Biochemist: The target is a NUDIX domain-containing protein from Oceanospirillum: MSRERIAALPVRKRKNRADEICLVTSRQHGYWMIPMGKKERKLSKADVARLEAYEEAGVLGTLSRRKCFAVNTCSGKKGKKRSVIIYPMKVRNILKRWPEKRERKRCWIPVKKLKKYLADKTLAKAISKQLI

The starting antibody Fv, with heavy (HC) and light (LC) chains each numbered sequentially, is: VH: QVQLVQSGAEVKKPGSSVKVSCKASGGSFSDSSISWVRQAPGQGLEYLGWIFPKRGATKYNEKFKGRVTITADKSTSTAYMELSSLRSEDTAVYYCARDLGSELFLLKLEYWGQGTMVTVSS VL: DVVMTQSPLSLPVTLGQPASISCRSSQSVELENGTSMLYWFQQRPGQSPRRLIYKASNRDSGVPDRFSGSGSGTDFTLKISRVEAEDVGVYYCMQGVLQPATFGQGTKLEIK

Co-folded model of the target and the binder:
């Protein structure tokens, strides 16, 4: 049985450049990932995605429930199966300070570089296919 | 044109609960957030939490988690704040405040209700 | 929690004279684009708070131009160029970007 995770995919527009994706480092091992967490009893999945983007990456924006998609993949280095439900987010605000800033690094990368940066290569492929 | 009208003053005994209402008019109730803030006599402002009525999402100040419940009724455009296990320290004016078209987690407190005095005494 | 510190806490002012209120946050309230998510409120005696300034320096609709806000990062100022009798009340700064929202202690402005 796959573990379910809810993720935000923060996308920012750049003038005269490719769109960029926000990645964060994992707490324990420092590998690059998208903001994500487990479902929560009192929150919709979209609200979980918003919360994780805020807490982990310090980004706020609008989600599209219609454009959400799921990826079956294996987590991190240990290869545990998971289902990741991904909500694309149009970034509107980027915080300079955010709840998990001291525990996580944040970066912005072009969509074409996702496979290079994102530790989960299956996830990177699915995201690239959905955005391009 | 945006207006927030709150329910009247209440006197409560310690250990009981109070539920304050906040009726909103103007703009889209569903596409706004309602926050609750209190002010003890002679003291400053203290944030309690918010609700986004469209989705029912809530977020509470951890200080009050477990005692405060914020709800909304879209059909009447009314938000509610319930505070349980009242203590004398909960004596305060309770305000609702509203943000139109708000983003979650960015609180601006654009519009304020008139306040509801809640007195907790033996 | 982000601590908001105001000074002075009591501000007696002669009618027609300027007034200045300081607010410092324990953490930056800036966005990456430099916008400071800092707000100022006025509470007249017996009334609910009213927002005066949003995003550090922008006056809300209906706020007289004698009120101005400035500052960035962690240090902010509210100024009243010429205090009028109707300006009596308590002034609060607030941040709402790092949950929970937090307020300064308030600055009581009085006419001496």
């Amino acid at each position: 049985m796959s573990r379910e995770r809810i993720a935000a995919l923060p996308v920012r527009k750049r003038k005269n450049r490719a769109d960029e994706i926000c990645l964060v480092t994992s707490r324990q091992h420092g590998y690059w990932m998208i903001p994500m967490g487990k479902k929560e009893r009192k929150l919709s999945k979209a609200d979980v995605a918003r919360l994780e983007a805020y807490e982990e990456a310090g980004v706020l924006g609008t989600l599209s429930r219609r454009k959400c998609f799921a990826v079956n993949t294996c987590s991190g280095k240990k290869g545990k199966k998971r289902s990741v439900i991904i909500y694309p987010m149009k970034v509107r605000n980027i915080l300079k300070r955010w709840p998990e800033k001291r525990e996580r690094k944040r970066c912005w990368i072009p969509v074409k570089k996702l496979k290079k940066y994102l530790a989960d290569k299956t996830l990177a492929k699915a995201i690239s296919k959905q955005l391009i | 044109q945006v207006q927030l009208v709150q329910s009247g003053a209440e006197v409560k005994k310690p250990g009981s609960s109070v539920k304050v209402s906040c009726k909103a008019s103007g703009g889209s109730f569903s596409d706004s957030s309602i926050s609750w803030v209190r002010q003890a006599p002679g003291q400053g402002l203290e944030y309690l939490g918010w609700i986004f009525p469209k989705r029912g999402a809530t977020k509470y100040n951890e200080k009050f988690k477990g005692r405060v419940t914020i709800t909304a009724d879209k059909s009447t455009s009314t938000a509610y704040m319930e505070l349980s296990s009242l203590r004398s320290e909960d004596t305060a004016v309770y305000y609702c405040a509203r943000d139109l078209g708000s983003e979650l987690f960015l609180l601006k407190l654009e519009y304020w209700g008139q306040g509801t005095m809640v007195t907790v005494s033996s | 929690d982000v601590v908001m510190t105001q000074s002075p806490l009591s501000l007696p002012v002669t009618l027609g004279q300027p007034a200045s209120i300081s607010c410092r946050s324990s953490q930056s309230v800036e966005l990456e684009n430099g916008t400071s998510m800092l707000y100022w409120f006025q509470q007249r005696p017996g009334q609910s708070p009213r927002r005066l300034i949003y995003k550090a320096s922008n006056r809300d609709s209906g706020v007289p131009d004698r009120f101005s806000g400035s500052g960035s990062g962690t240090d902010f100022t509210l100024k009243i160029s010429r205090v009028e009798a109707e300006d009596v009340g308590v002034y609060y700064c607030m941040q709402g970007v790092l949950q929970p929202a937090t307020f300064g202690q308030g600055t009581k402005l009085e006419i001496k």

Structural biologist: None of these binders has been made or tested, so every structure and binding effect is a prediction.

Biochemist: Quick check on LC V97->I: gain, loss, or wash?

Structural biologist: A predicted gain, so it becomes the reference, the design we build on. In CDR-L3, both residues hydrogen-bond to target Y54 through the backbone and rest against target L95. Both are nonpolar, which suits that leucine, but the contacts don't explain isoleucine's advantage.

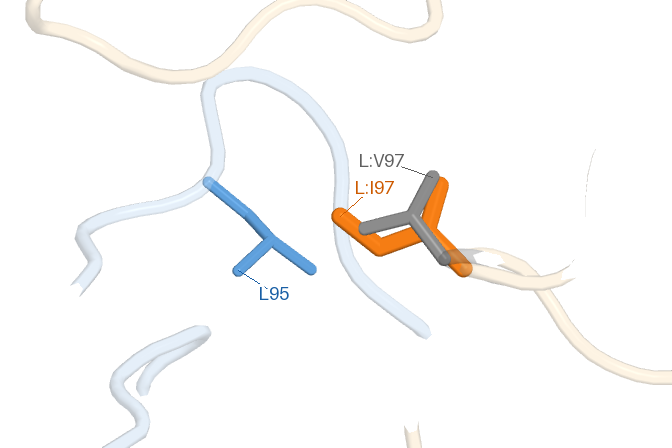
LC V97->I beside target L95, with the old side chain gray, the new one orange and the target blue. In every panel, a dashed line is a polar contact in that particular model; the text goes by what most predictions agree on, which may be fewer bonds.

Biochemist: Does LC I97->T make the binder less effective?

Structural biologist: Yes, far less, by prediction, so isoleucine stays. No reliable binding mode emerges. Threonine would bring a hydroxyl to where isoleucine meets target L95, and a polar group may be costly against that nonpolar surface.

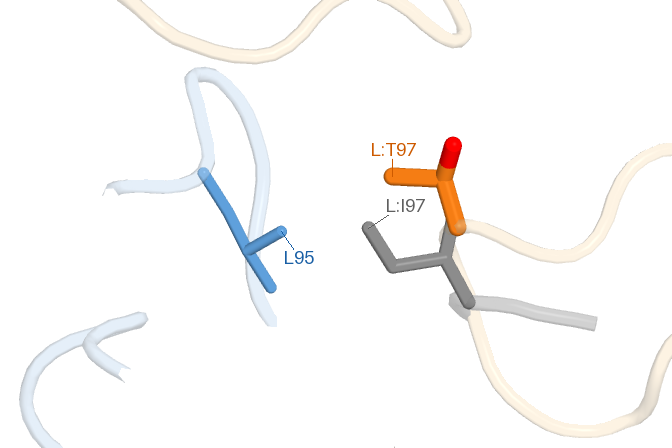
LC I97->T beside target L95.

Biochemist: If I drop LC S28->T with LC L98->V from the panel, do I miss a better binder?

Structural biologist: No, drop it; predicted binding falls sharply, and the complex becomes uncertain. In the reference, LC S28 only grazes target R97, while LC L98 lies against target R97 and W98. Valine may be too short to reach them, but either mutation could be responsible.

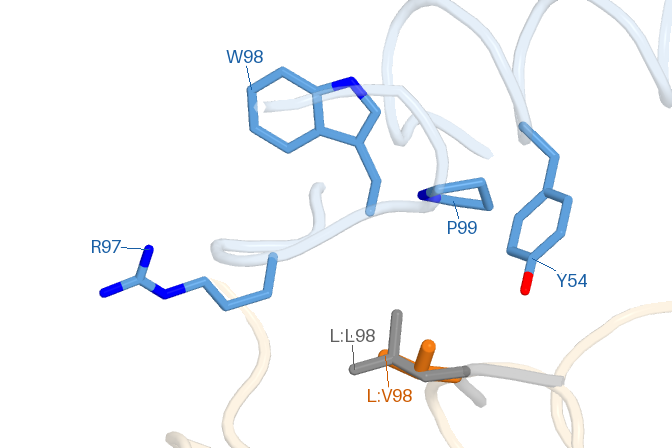
LC L98->V with target Y54, R97, W98 and P99.

Biochemist: Is LC E30->D expected to increase affinity?

Structural biologist: No, a large decrease is expected, so the reference stands. This CDR-L1 glutamate engages target K96 through a backbone hydrogen bond, packing and a salt bridge. Aspartate keeps the charge with less reach, which may matter in this background, but the variant cannot be placed reliably enough to tell.

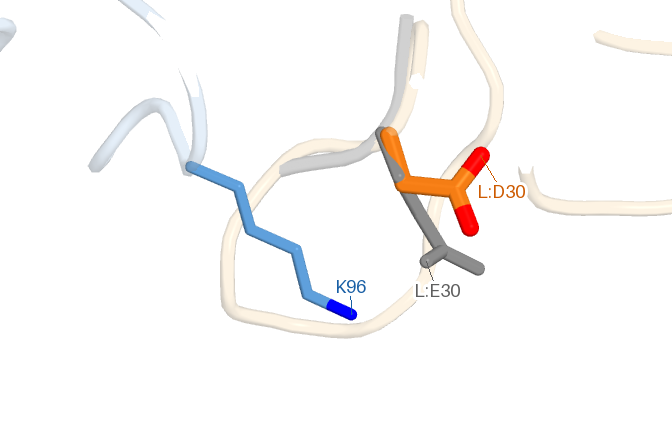
LC E30->D beside target K96.

Biochemist: In your view, is HC F52->G and F105->V with LC Q27->D and S28->T a gain or a loss?

Structural biologist: A loss, as modelled, and not kept. HC F105 in CDR-H3 spans target R50, L51, Y54 and L60; valine reaches only the last two. HC position 52 has no consistent contact either way. LC D27 replaces a hydrogen bond to target R97 with a salt bridge, and LC T28 packs there too, but LC E30 loses its backbone bond to target K96. The losses plausibly outweigh the additions.

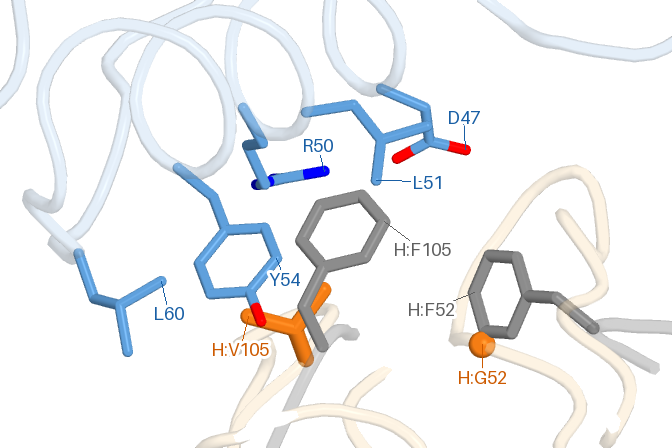
HC F105->V and F52->G with target R50, L51, Y54 and L60.

Biochemist: HC G56->A with LC E32->D: gain, loss, or wash?

Structural biologist: A large predicted loss, with no dependable structure, so both are discarded. HC G56 has no regular target partner. LC E32 pairs backbones with target I94, leans on I94 and K96, and forms a salt bridge with R106. Aspartate might disturb that arrangement, or alanine might strain CDR-H2.

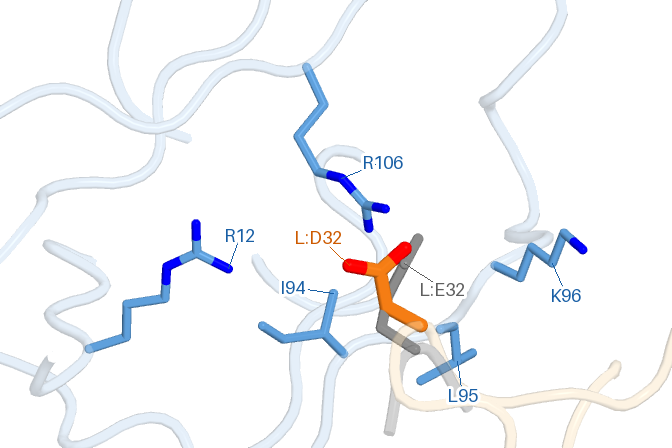
LC E32->D with target I94, K96 and R106.

Biochemist: Do HC D31->S, F52->H and R55->Y render the binder less effective?

Structural biologist: Yes, predicted binding is much weaker, and the reference stays. Of the original residues, only HC R55 steadily touches the target, at S44. The variant's placement is unresolved, and that modest contact doesn't explain so large a drop.

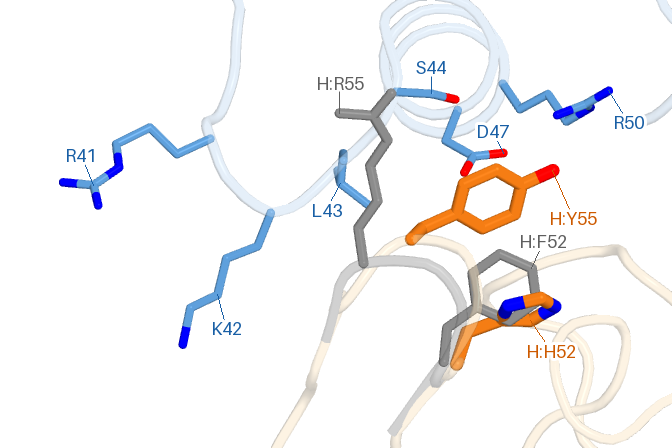
HC R55->Y and F52->H, laid onto the earlier design's pose, near target S44, D47 and R50.

Biochemist: Would skipping HC G56->W and E103->H with LC E30->M and Q99->E mean missing a better binder?

Structural biologist: No, skip it; computed binding declines steeply, without a clear bound position. Methionine cannot keep LC E30's salt bridge to target K96, and tryptophan may crowd CDR-H2. HC E103 and LC Q99 only brush target N93 and Y54, respectively. This step cannot separate their effects.

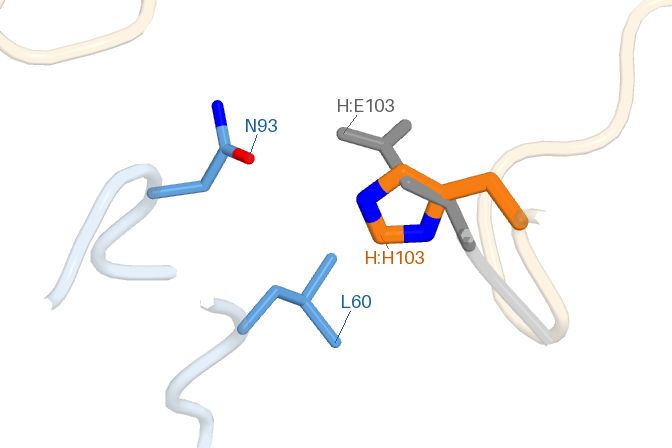
HC E103->H with target L60 and N93.

Biochemist: Should HC R55->D, G56->E, F105->T and L106->I raise affinity?

Structural biologist: No, a large decrease is expected, and none carries forward. The bound geometry is uncertain, but small, polar threonine seems a poor substitute for phenylalanine against target R50, L51, Y54 and L60. The new CDR-H2 carboxylates might also repel target D47, and isoleucine could alter HC L106's fit against target L60.

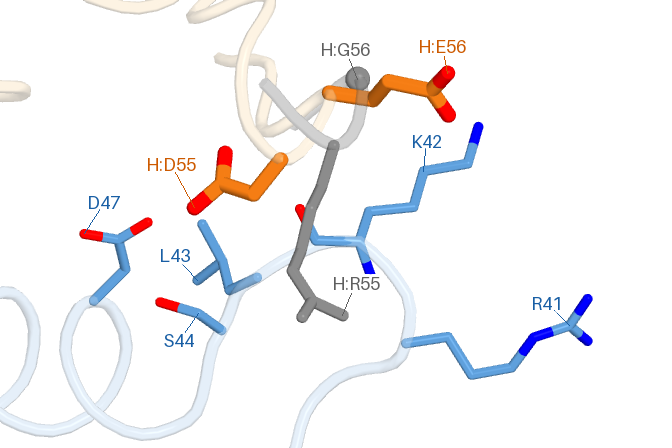
HC R55->D and G56->E, laid onto the earlier design's pose, near target K42, S44 and D47.

Biochemist: How do you read HC R55->Y alone, gain or loss?

Structural biologist: A predicted loss, so arginine stays. It contacts target S44, whereas the tyrosine variant finds no convincing placement; a rigid ring may fit poorly here. The drop is milder than with HC D31->S and F52->H included, suggesting that pair adds harm.

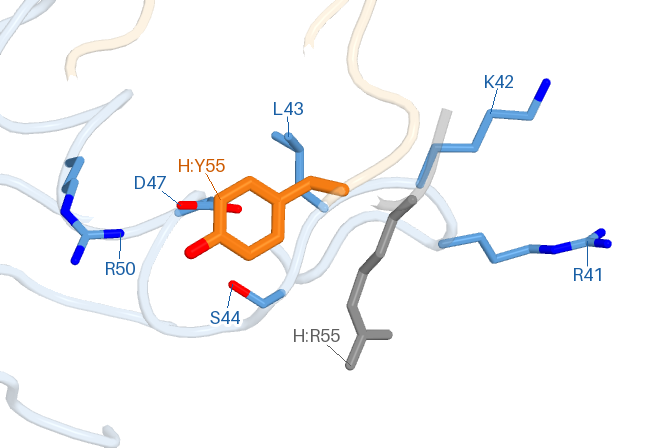
HC R55->Y, laid onto the earlier design's pose, near target S44, D47 and R50.

Biochemist: Quick check on HC L104->V with L106->D: gain, loss, or wash?

Structural biologist: A large computed loss, so neither is kept. In CDR-H3, HC L104 rests on target D47 and HC L106 on target L60. The variant has no trustworthy structure, but a charge against nonpolar target L60 is a plausible cost.

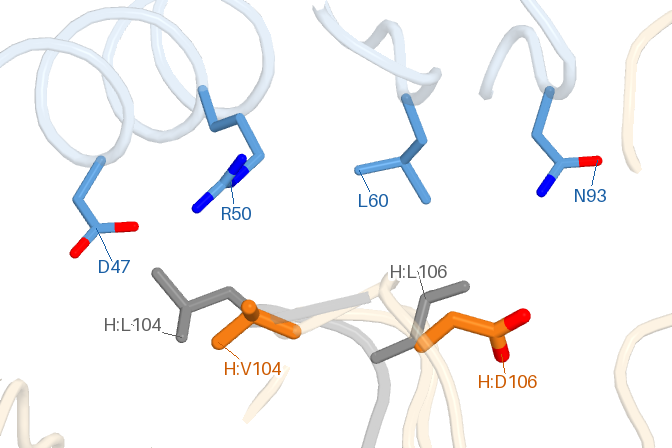
HC L104->V and L106->D with target D47, R50, L60 and N93.

Biochemist: Does HC A57->M make the binder less effective?

Structural biologist: No, it is predicted to be far more effective, and becomes the reference. Alanine in CDR-H2 scarcely reaches target K42 and L43. Methionine settles against target L43, D47 and L51, so its long, flexible side chain probably covers a hydrophobic patch that alanine leaves open. HC R55 also gains packing and a salt bridge with target D47.

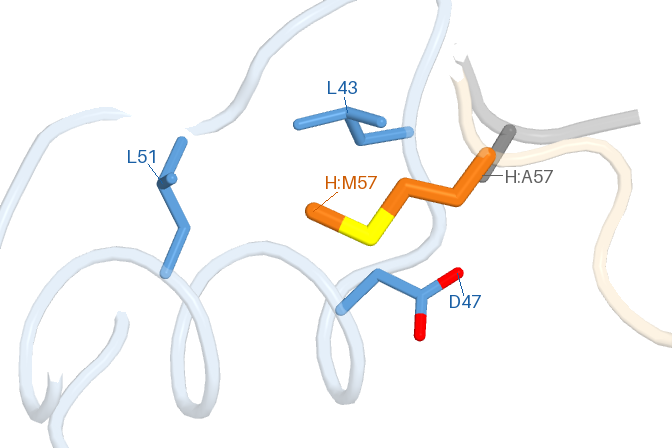
HC A57->M, with the old binder laid onto the new pose, beside target L43, D47 and L51.

Biochemist: If I drop HC F52->Y, R55->S, E103->D and K108->E, do I miss a better binder?

Structural biologist: Yes, keep them; modelled binding improves, giving a new reference. HC S55 trades arginine's salt bridge with target D47 for a hydrogen bond and removes a positive charge near target R50. HC E103 only skims target N93, while aspartate hydrogen-bonds to it, touches L60 and forms a salt bridge with R92. HC positions 52 and 108 still lack steady contacts. Less repulsion and the added polar bonds may both contribute.

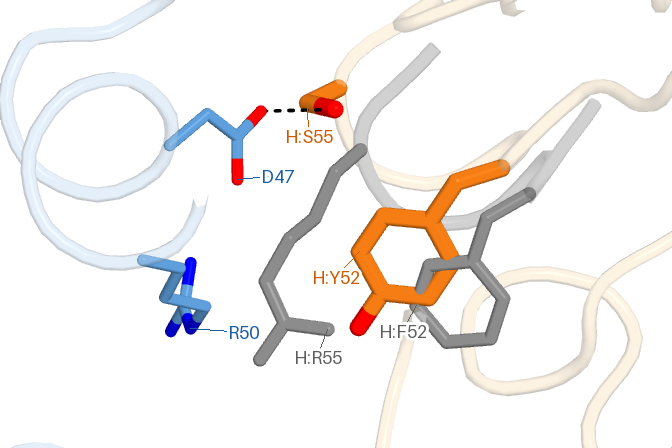
HC R55->S and F52->Y with target D47 and R50.

Biochemist: Is LC E32->V with I97->A expected to increase affinity?

Structural biologist: Yes, an increase is expected, and both enter the reference. LC V32 loses the salt bridge to target R106 but keeps the backbone bond to I94 and the packing against I94 and K96. LC A97 retains its backbone bond to target Y54 while releasing L95. Elsewhere, HC L106 reaches target N93 and LC L98 reaches target P99. Smaller side chains may let the loops settle closer, though neither mutation is isolated.

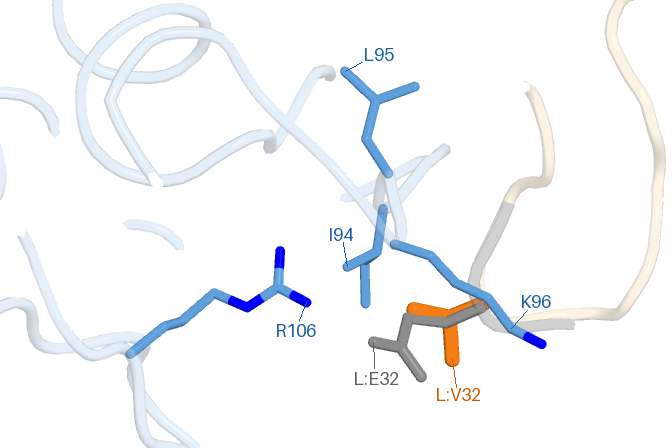
LC E32->V with target I94, L95, K96 and R106.

Biochemist: In your view, is LC S28->G with L98->E a gain or a loss?

Structural biologist: Seemingly neither; a predicted wash, so the reference is unchanged. LC G28 adds a backbone hydrogen bond to target R97. LC E98 still meets that arginine but gives up target W98 and P99, and LC E30 loses its backbone bond to target K96. These changes may cancel.

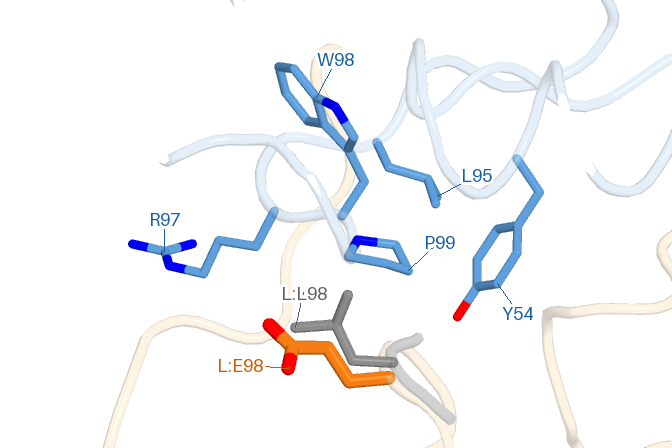
LC L98->E with target R97, W98 and P99.

Biochemist: HC L104->P and F105->L with LC E30->D: gain, loss, or wash?

Structural biologist: A predicted gain, and the new reference. HC position 104 only grazes target R50 either way, though proline might stiffen CDR-H3. HC L105 covers target R50, L51, Y54 and L60, just as phenylalanine does. LC D30 keeps only the backbone bond to target K96, while LC L31 picks up target I94. The contacts don't clearly explain the gain. LC E30->D alone is a large predicted loss in an earlier reference, so its effect seems to depend on context.

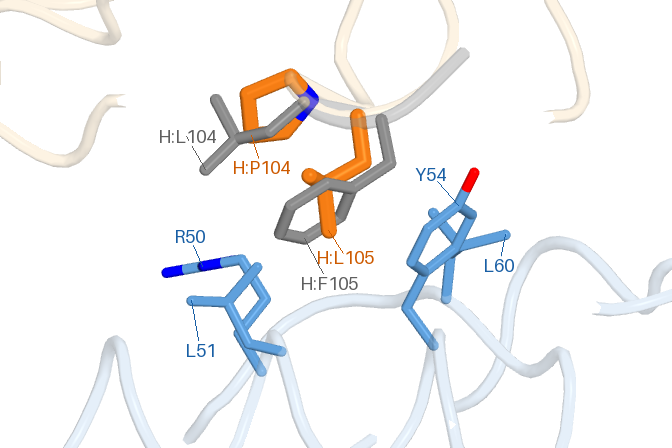
HC F105->L and L104->P with target R50, L51, Y54 and L60.

Biochemist: Does HC D103->T with LC Q99->Y render the binder less effective?

Structural biologist: Yes, less effective as modelled, so both are left out. Threonine touches target L60 but lacks aspartate's hydrogen bond to N93. LC Y99 keeps the backbone bond to target Y54 and adds packing there. Meanwhile, HC L105 slips off target R50 and LC L98 off target P99. The new packing apparently fails to compensate.

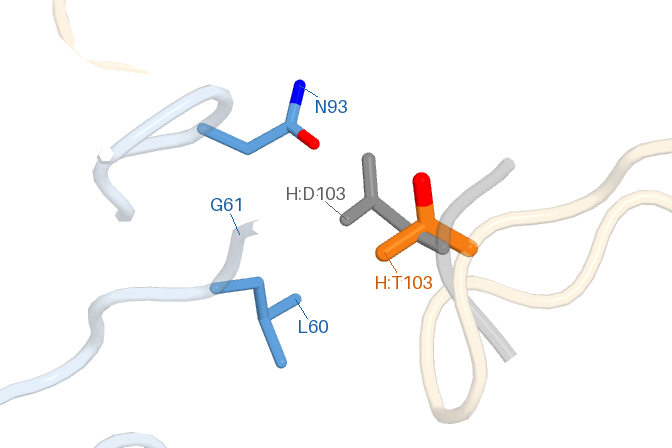
HC D103->T with target L60, G61 and N93.

Biochemist: Which design is best overall?

Structural biologist: The current reference, which has a confidently modelled interface and is predicted to bind far better than the start. It carries HC F52->Y, R55->S, A57->M, E103->D, L104->P, F105->L and K108->E, with LC E30->D, E32->V and V97->A.

Its sequence is: VH: QVQLVQSGAEVKKPGSSVKVSCKASGGSFSDSSISWVRQAPGQGLEYLGWIYPKSGMTKYNEKFKGRVTITADKSTSTAYMELSSLRSEDTAVYYCARDLGSDPLLLELEYWGQGTMVTVSS VL: DVVMTQSPLSLPVTLGQPASISCRSSQSVDLVNGTSMLYWFQQRPGQSPRRLIYKASNRDSGVPDRFSGSGSGTDFTLKISRVEAEDVGVYYCMQGALQPATFGQGTKLEIK

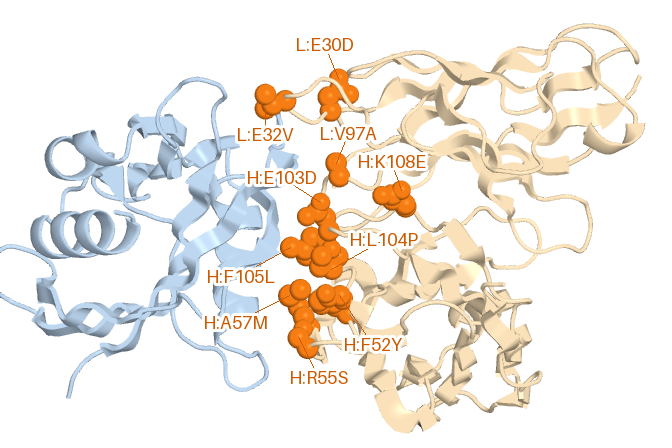
The whole final complex, with the target pale blue, the binder pale orange and side chains that differ from the start as orange spheres.

Biochemist: What does this target want from a binder?

Structural biologist: The predictions favor nonpolar coverage of target L43, L51, Y54 and L60. Methionine at HC 57 has the clearest support, since it gives a large predicted gain alone. Leucine or phenylalanine at HC 105 and leucine at HC 106 complete that surface. At its edges, short polar side chains fit: serine at HC 55 for target D47, and aspartate at HC 103 for target N93. HC K59 adds a salt bridge to target E55.

On the light chain, they favor backbone hydrogen bonds, from LC 30 and 32 to target K96 and I94, and from LC 97 and 99 to target Y54. These persist in the best design, while the salt bridges from LC 30 and 32 do not. LC L31 and L98 supply packing along target N93 to L95 and R97 to P99.

The predictions argue against threonine at LC 97 and tyrosine at HC 55. Less certainly, because the mutations come in groups, they disfavor small side chains at HC 105, a negative charge at HC 106 and replacing HC G56. Even a conservative swap such as LC E30->D needs judging in the design that will carry it.